# Reading a nanobody interface with DinB

A helix-borne tryptophan, accompanied by aromatic residues from a loop, marks the site studied here on the damage-inducible protein DinB from Chitinophagaceae. The binder is a nanobody (VHH). All structures and outcomes below are computed predictions, not measurements.

Target sequence, possibly a single domain: MKLAQSFATELEYEAAITVKFLERIPMDRFDWTPHEKSMSLGRLANHIGELAGWIPVTLNSDELDFDQFKYTRWDYRDNASLIEAFKASIQNAIQLLLETSNEAFMDLWTLRRGEHITFTLPKAAVIRNNCLNHLYHHRAQLSVYLRLLDIPVPGAYGPSADEKRAG

Starting nanobody: EVQLVESGGGLVQPGRSLTLSCAASGFTIGRYQMGWYRQAPGKQRELVAAIIGNFTSYADSVKGRFTISRDNAKNSIYLQMNSLRPEDTALYYCAANRIISGRRVYYWGQGTQVTVSS

Here is the predicted structure of the unmutated complex.
């Protein structure tokens, strides 16, 4: 089994689910938060959209040094723009995954701040943790945000309380 | 065929601004680390700014004055150059790179001249 096809198929499937959640976000509530220590709705939505950007970072470098590189957060304030950016980022990531050999996925990748190494892991593990697992984690948070705002929640791996039984 | 075409260079006075553009064809820039490099007469080519994913990097000499950006829809990157100094005079190159089979491979444009002079 090629890791490239496994990752690409997973990302494509999960992105389609994620779009259903992003469509539901009330962007006039961008600054709303369930708690003072929690991300705002708009920050969470943009953070979800950004996560596929870890794939080109991981596959096209040996490391990332936060002393050298600055992160620029997304700040999309409407659903259409956020979803367009998300879909473009997903398609870009899928194409790069499909061009990557199993051997390349096992190359080591390092996250550091100057001399301080945060971690060194195989690229496959970084993609799993920093993109895919993070996406699912934050998407689950978004489902709770939507519920607290009384917005119908789409199903992810089965119907939600707001949907008919899928059969 | 991979091509990178720079534009926007020219002669400007110190303290002024310029925007460089780089249009890519034959590949999708989002799959690459993209960057601006420069080479002054008699000096080695140096990295000016780089962008990969949502991360950007700048040479110390240009931090706070230059901004790299990317437009995936136009398959282009840009370098906004503010507060230009005579020391910024150089041939500016757009470059794309990625790792292929364990080796970093670069594609270069032909360059656009920036001259900062009174």
């Amino acid at each position: 089994m090629k890791l490239a096809q496994s990752f690409a198929t997973e990302l494509e499937y999960e992105a389609a689910i994620t779009v259903k959640f992003l469509e539901r976000i009330p962007m006039d509530r961008f600054d709303w938060t369930p708690h003072e220590k929690s991300m705002s709705l708009g920050r969470l939505a943009n953070h979800i959209g950004e996560l596929a950007g870890w794939i080109p970072v991981t596959l096209n470098s040996d490391e990332l040094d936060f002393d050298q590189f600055k992160y620029t957060r997304w700040d999309y304030r409407d659903n259409a723009s956020l979803i367009e950016a998300f879909k473009a980022s997903i398609q870009n990531a899928i194409q790069l995954l499909l061009e990557t050999s199993n051997e390349a996925f096992m190359d080591l990748w390092t996250l550091r701040r100057g001399e301080h190494i945060t971690f060194t892991l195989p690229k496959a593990a970084v993609i799993r943790n920093n993109c895919l697992n993070h996406l699912y984690h934050h998407r689950a948070q978004l489902s709770v945000y939507l519920r607290l705002l009384d917005i119908p929640v789409p199903g992810a791996y089965g119907p939600s309380a707001d949907e008919k039984r899928a059969g | 065929e991979v091509q990178l075409v720079e534009s926007g260079g020219g002669l400007v006075q110190p303290g002024r601004s310029l925007t460089l553009s780089c249009a890519a064809s034959g590949f999708t820039i989002g799959r690459y680390q993209m960057g601006w490099y420069r080479q002054a007469p008699g000096k080695q080519r140096e990295l000016v700014a780089a962008i990969i994913g949502n991360f950007t990097s700048y040479a110390d000499s240009v931090k706070g004055r230059f901004t790299i950006s990317r437009d995936n829809a136009k398959n282009s990157i840009y370098l906004q150059m503010n507060s230009l100094r005579p020391e910024d005079t150089a041939l500016y190159y757009c470059a794309a790179n990625r790792i292929i089979s364990g080796r970093r491979v670069y594609y270069w444009g032909q360059g656009t001249q920036v001259t900062v002079s009174s």

Numbering runs sequentially along each chain and follows no antibody scheme. Each mutant is built from, and compared with, the best design so far, called the working design.

## Mutant 1

Problem: What does A50W, a much larger side chain in CDR2, do?

Solution: Predicted binding is about the same, so the swap is dropped. Tryptophan rests against target Phe69 as alanine does, and its extra bulk finds no new partner.

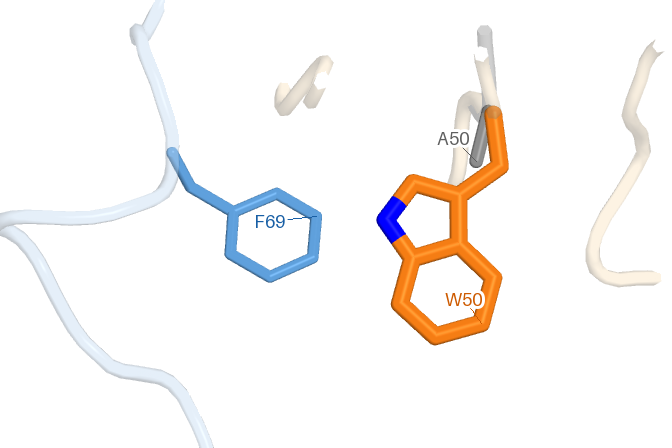
A50W beside target Phe69, with the old side chain gray, the new one orange and target residues blue. These views use one predicted model apiece and draw its polar contacts as dashes; the description keeps to bonds found in a majority of the models.

## Mutant 2

Problem: How does G30S, adding a hydroxyl to CDR1, fare?

Solution: It is expected to help, and joins the working design. Glycine only grazes target Pro56 and Asn92, whereas serine hydrogen-bonds to Asn92 through both backbone and side chain. These bonds plausibly outweigh the contacts that CDR2 loses with target Pro56 and Trp74.

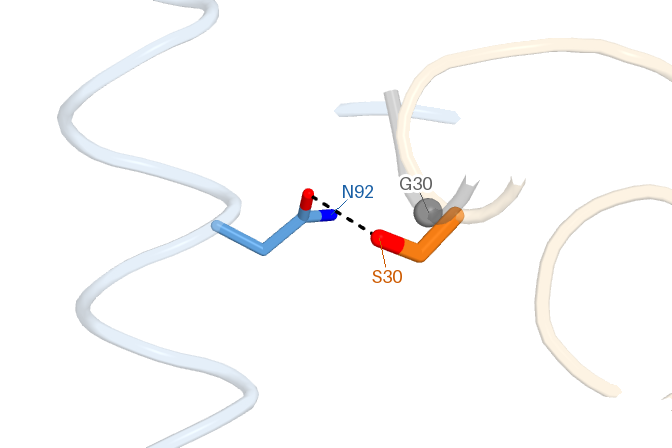
G30S beside target Asn92.

## Mutant 3

Problem: What follows from N54L+G102K, in CDR2 and CDR3?

Solution: Predicted binding holds level, and neither swap is kept. Leucine retains the backbone pairing with target Thr72 and adds packing against Glu50 and Trp74, but cannot make asparagine's side-chain hydrogen bond. Lysine forms a salt bridge with target Asp107. The gains and losses may cancel.

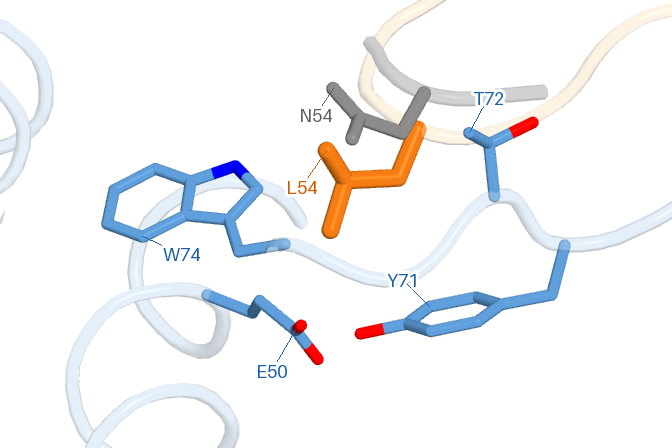
N54L among target Glu50, Tyr71, Thr72 and Trp74.

## Mutant 4

Problem: How does N54L+F55I, two aliphatic residues in CDR2, compare?

Solution: It is predicted to bind far worse and is discarded. Binder Phe55 nestles among target Trp54, Val57, Leu64, Phe66, Phe69 and Tyr71, but the smaller isoleucine no longer reaches Leu64 or Phe66. Since N54L is tolerated in mutant 3, the missing ring is the likelier cause, though F55I is not tested alone.

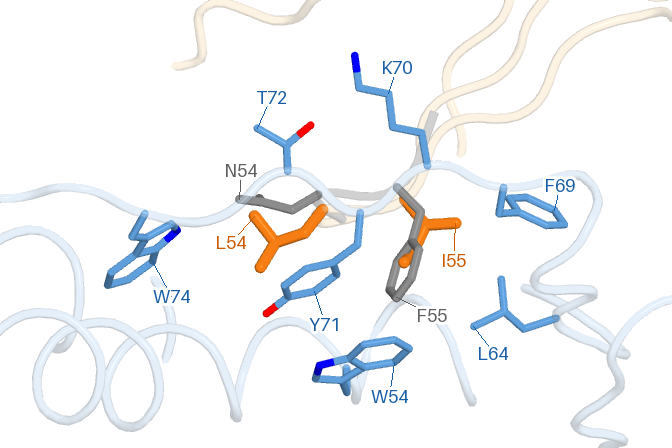
N54L+F55I with target residues including Trp54, Leu64, Phe69 and Tyr71.

## Mutant 5

Problem: What is the effect of S30G+R31T in CDR1?

Solution: This mutant is predicted to bind better and becomes the working design. Threonine keeps arginine's backbone bond to target Asn60 and lies against Asn92 as well as Gln95. Binder Asn54 also gains hydrogen bonds to target Glu50 and Trp74.

Restoring glycine gives up serine's bonds and leaves R31T as the only difference from the start, so threonine earns the credit. Its compact shape may sit more easily against this helix.

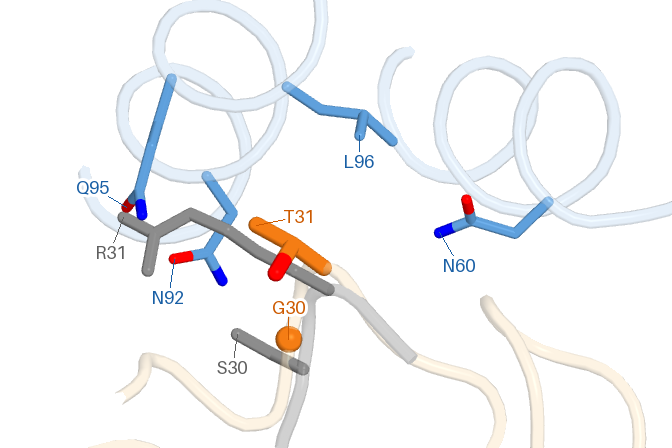
S30G+R31T near target Asn60, Asn92, Gln95 and Leu96.

## Mutant 6

Problem: What happens when G53S+N54Q enlarges adjacent CDR2 residues?

Solution: The pair is expected to help and is carried forward. Serine turns a glancing contact with target Gly53 into packing and a hydrogen bond to its backbone, which a glycine leaves accessible. Glutamine spreads across target Glu50, Tyr71 and Trp74 while hydrogen-bonding to Thr72 and Trp74. Either swap, or both, could supply the gain.

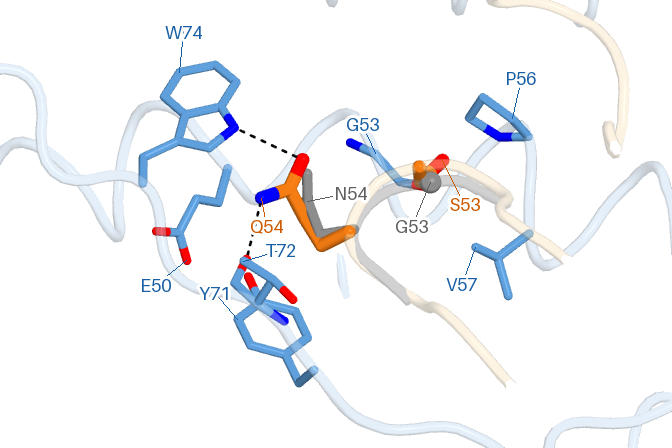
G53S+N54Q with target residues including Glu50, Gly53, Tyr71, Thr72 and Trp74.

## Mutant 7

Problem: How does the design respond to R98H+I99T in CDR3?

Solution: It is predicted to bind worse, so the working design stands. Histidine loses arginine's salt bridge to target Glu99, and threonine loses isoleucine's contact with target Asn60. Binder Arg104 also releases the Asn60 backbone. The cost cannot be divided between the swaps.

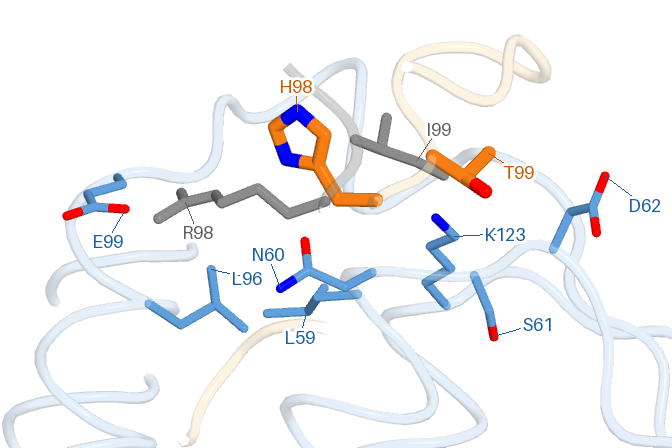
R98H+I99T with target residues including Asn60, Ser61 and Glu99.

## Mutant 8

Problem: What does R98Y do on its own?

Solution: It is expected to hurt, and arginine stays. Tyrosine only brushes target Asn60 and has no charge to pair with Glu99. This single swap suggests that arginine's reach and positive charge matter here.

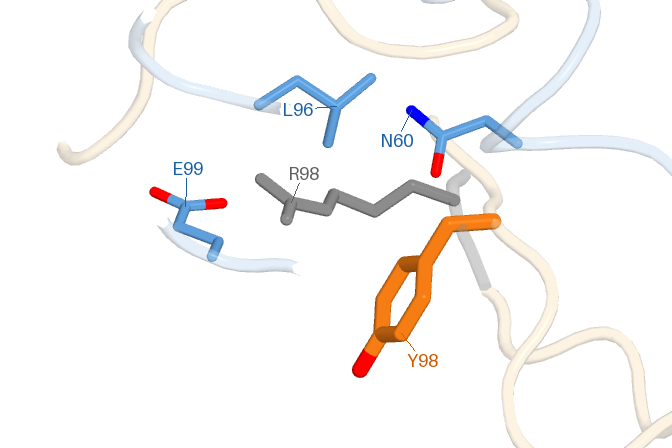
R98Y near target Asn60, Leu96 and Glu99.

## Mutant 9

Problem: Q54G+F55W shrinks one CDR2 residue and enlarges the next. What results?

Solution: Little change in binding is predicted, and the pair is set aside. Glycine keeps only the backbone pairing with target Thr72. Tryptophan still reaches target Leu64 and Phe66, and trades Trp54 and Val57 for Lys70. A larger ring seems tolerable in this setting, although the swaps could offset each other.

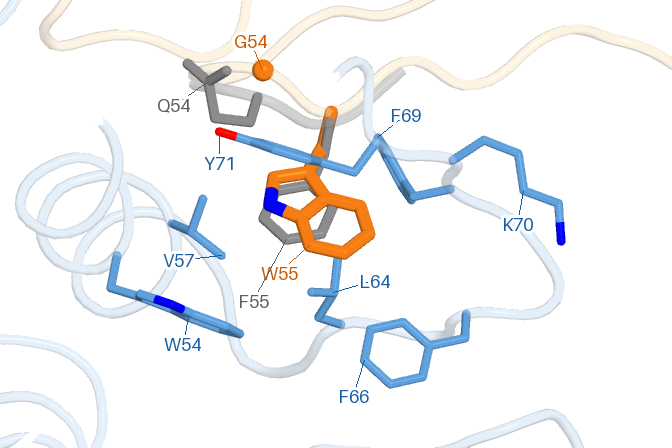
Q54G+F55W with target residues including Trp54, Leu64, Phe66 and Lys70.

## Mutant 10

Problem: How does T31E+Q54G, which brings an acid into CDR1, fare?

Solution: It is predicted to bind worse and is not kept. Glutamate preserves threonine's contacts and adds target Gln95, while glycine forfeits all of glutamine's side-chain interactions. That loss may contribute, as may repulsion between the new acid and target Glu99.

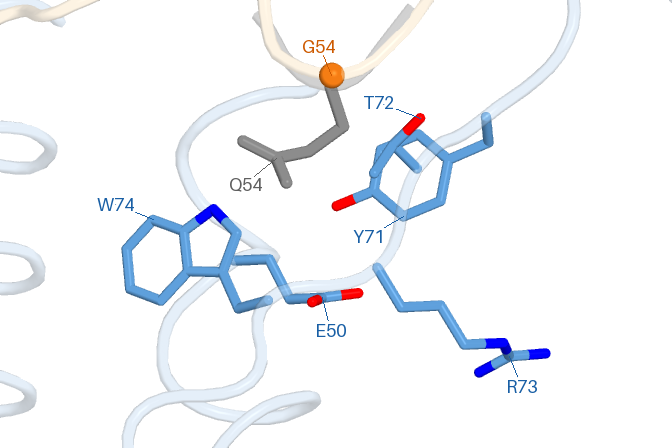
Q54G beside target Glu50, Tyr71, Thr72, Arg73 and Trp74.

## Mutant 11

Problem: What comes of T31Q+Y58Q, placing glutamines in CDR1 and CDR2?

Solution: The expected effect is neutral, leaving the working design as it is. Binder Gln31 keeps the backbone bond to target Asn60 and adds a hydrogen bond to Gln95, with no evident net benefit. At binder position 58, either residue merely skims target Gln68.

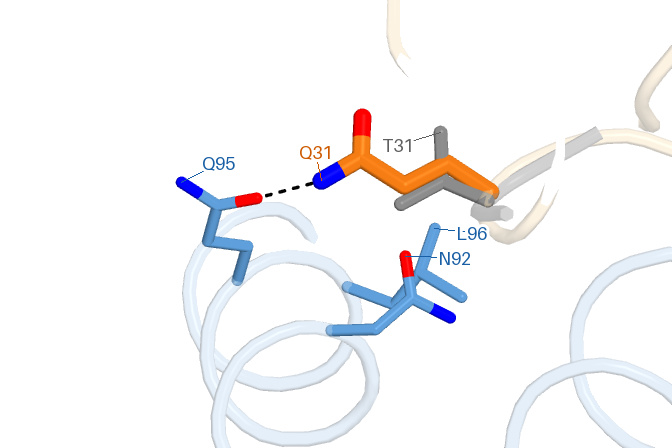
T31Q beside target Asn92, Gln95 and Leu96.

## Mutant 12

Problem: What does added bulk in CDR1 and CDR2, from G30L+F55W, do?

Solution: The pair is expected to hurt and is dropped. Leucine leans on target Asn92, and tryptophan keeps most of phenylalanine's partners, exchanging target Val57 for Lys70. The contacts offer no clear explanation, though a bulky nonpolar group may suit the polar Asn92 poorly.

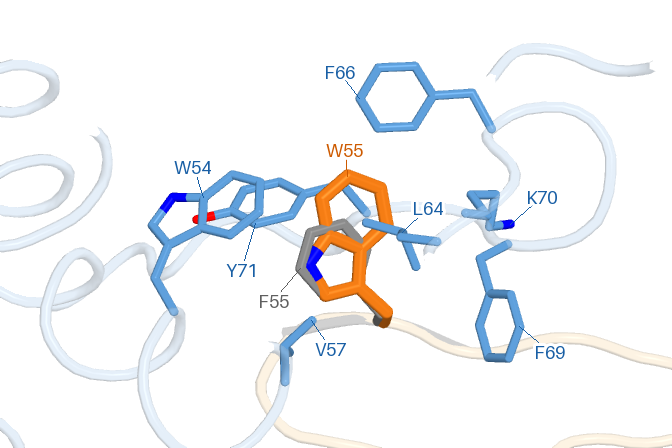
F55W among target residues including Trp54, Val57, Phe66 and Tyr71.

## Mutant 13

Problem: How does G30K+Y58L, in the same two loops, compare?

Solution: It is predicted to bind far worse, so neither swap survives. Lysine lies against target Asn92, and leucine, like tyrosine, hardly meets target Gln68. These contacts do not account for so large a drop. Taken with mutant 12, the result hints that binder position 30 disfavors large residues.

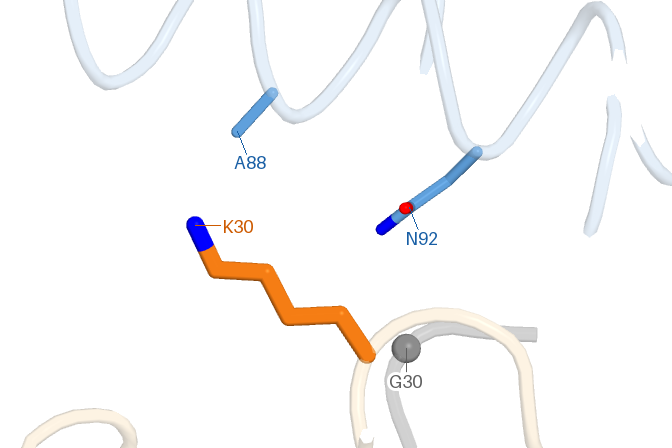
G30K near target Ala88 and Asn92.

## Mutant 14

Problem: What happens with T31K+Q54G, which brings a base into CDR1?

Solution: Predicted binding is essentially unchanged, and the working design remains. Glycine again sheds glutamine's side-chain contacts, while lysine forms a salt bridge with target Glu99. Mutant 10 differs only at binder position 31 and fares worse, suggesting that positive charge suits this spot better than negative.

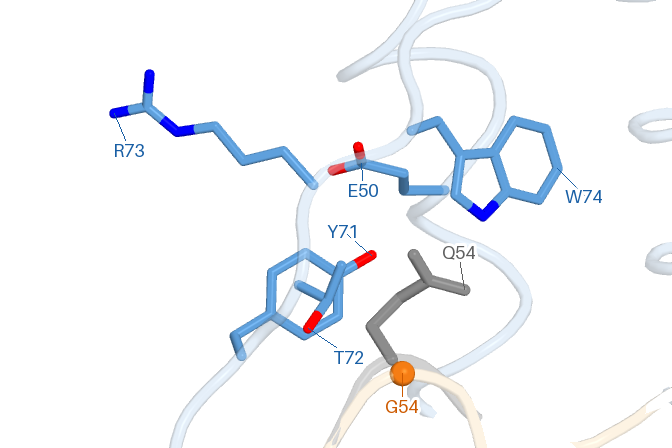
Q54G with target Glu50, Tyr71, Thr72, Arg73 and Trp74.

## Mutant 15

Problem: What is the outcome of T56E+R98M, in CDR2 and CDR3?

Solution: It is expected to hurt greatly and is rejected. Glutamate keeps the backbone pairing with target Lys70 and adds a hydrogen bond to Thr72. Methionine, however, makes no lasting contact, so the salt bridge to target Glu99 disappears. This fits mutants 7 and 8, although T56E may share the blame.

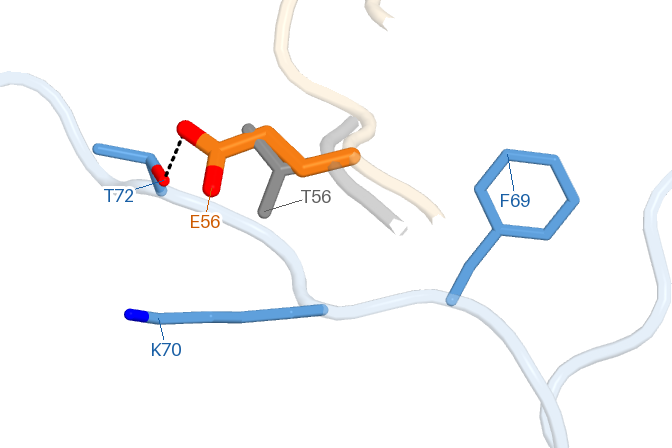
T56E beside target Phe69, Lys70 and Thr72.

## Mutant 16

Problem: How does Q33T+S57Q, in CDR1 and CDR2, fare?

Solution: It is predicted to bind better and becomes the working design. Binder Gln57 keeps serine's contact with target Phe69 and also packs against and hydrogen-bonds to Gln68. Binder Thr33 only just reaches target Asn60. Meanwhile, binder Gln54 shifts its side-chain bonds from target Thr72 and Trp74 to Glu50 and Tyr71. The Gln68 contact is a plausible source of the gain, but neither swap is isolated.

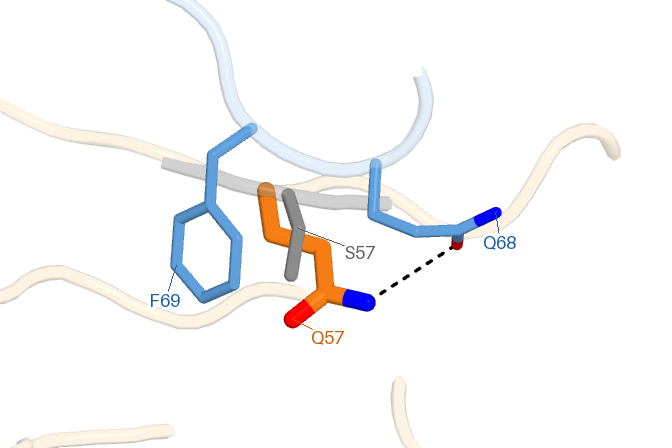
S57Q beside target Gln68 and Phe69.

## What this target wants

Mutant 16 is the best overall. It carries R31T+Q33T+G53S+N54Q+S57Q, has a confidently modelled interface, and is predicted to bind far better than the start.

Final nanobody: EVQLVESGGGLVQPGRSLTLSCAASGFTIGTYTMGWYRQAPGKQRELVAAIISQFTQYADSVKGRFTISRDNAKNSIYLQMNSLRPEDTALYYCAANRIISGRRVYYWGQGTQVTVSS

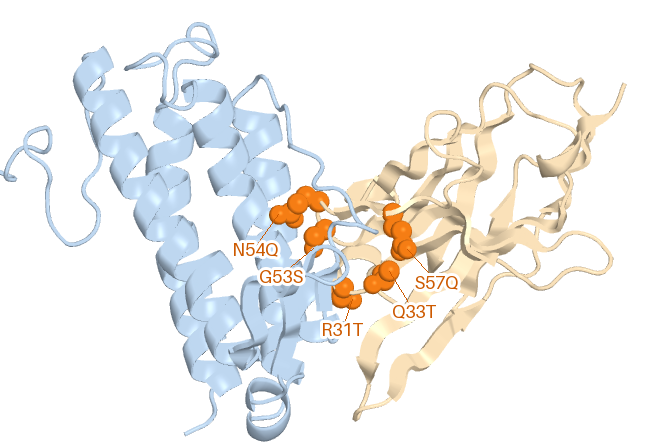
The final complex, with the target pale blue, the binder pale orange and side chains that differ from the start as orange spheres.

The predictions favor an interface centred on CDR2. An aromatic residue at binder position 55 covers the hydrophobic patch around target Trp54, Leu64 and Phe66, while the backbone on either side pairs with target Thr72 and Lys70. Around it, the favored combination is neutral and polar: a small serine at binder position 53 and longer glutamines at 54 and 57.

In CDR3, the predictions favor Arg98 reaching target Glu99, with binder Ile99 retained against target Asn60 and Ser61. In CDR1, they favor threonine at 31 and a small residue at 30. They argue against replacing binder Arg98 and, on the less direct evidence of paired swaps, against isoleucine at 55, an acid at 31 and bulk at 30.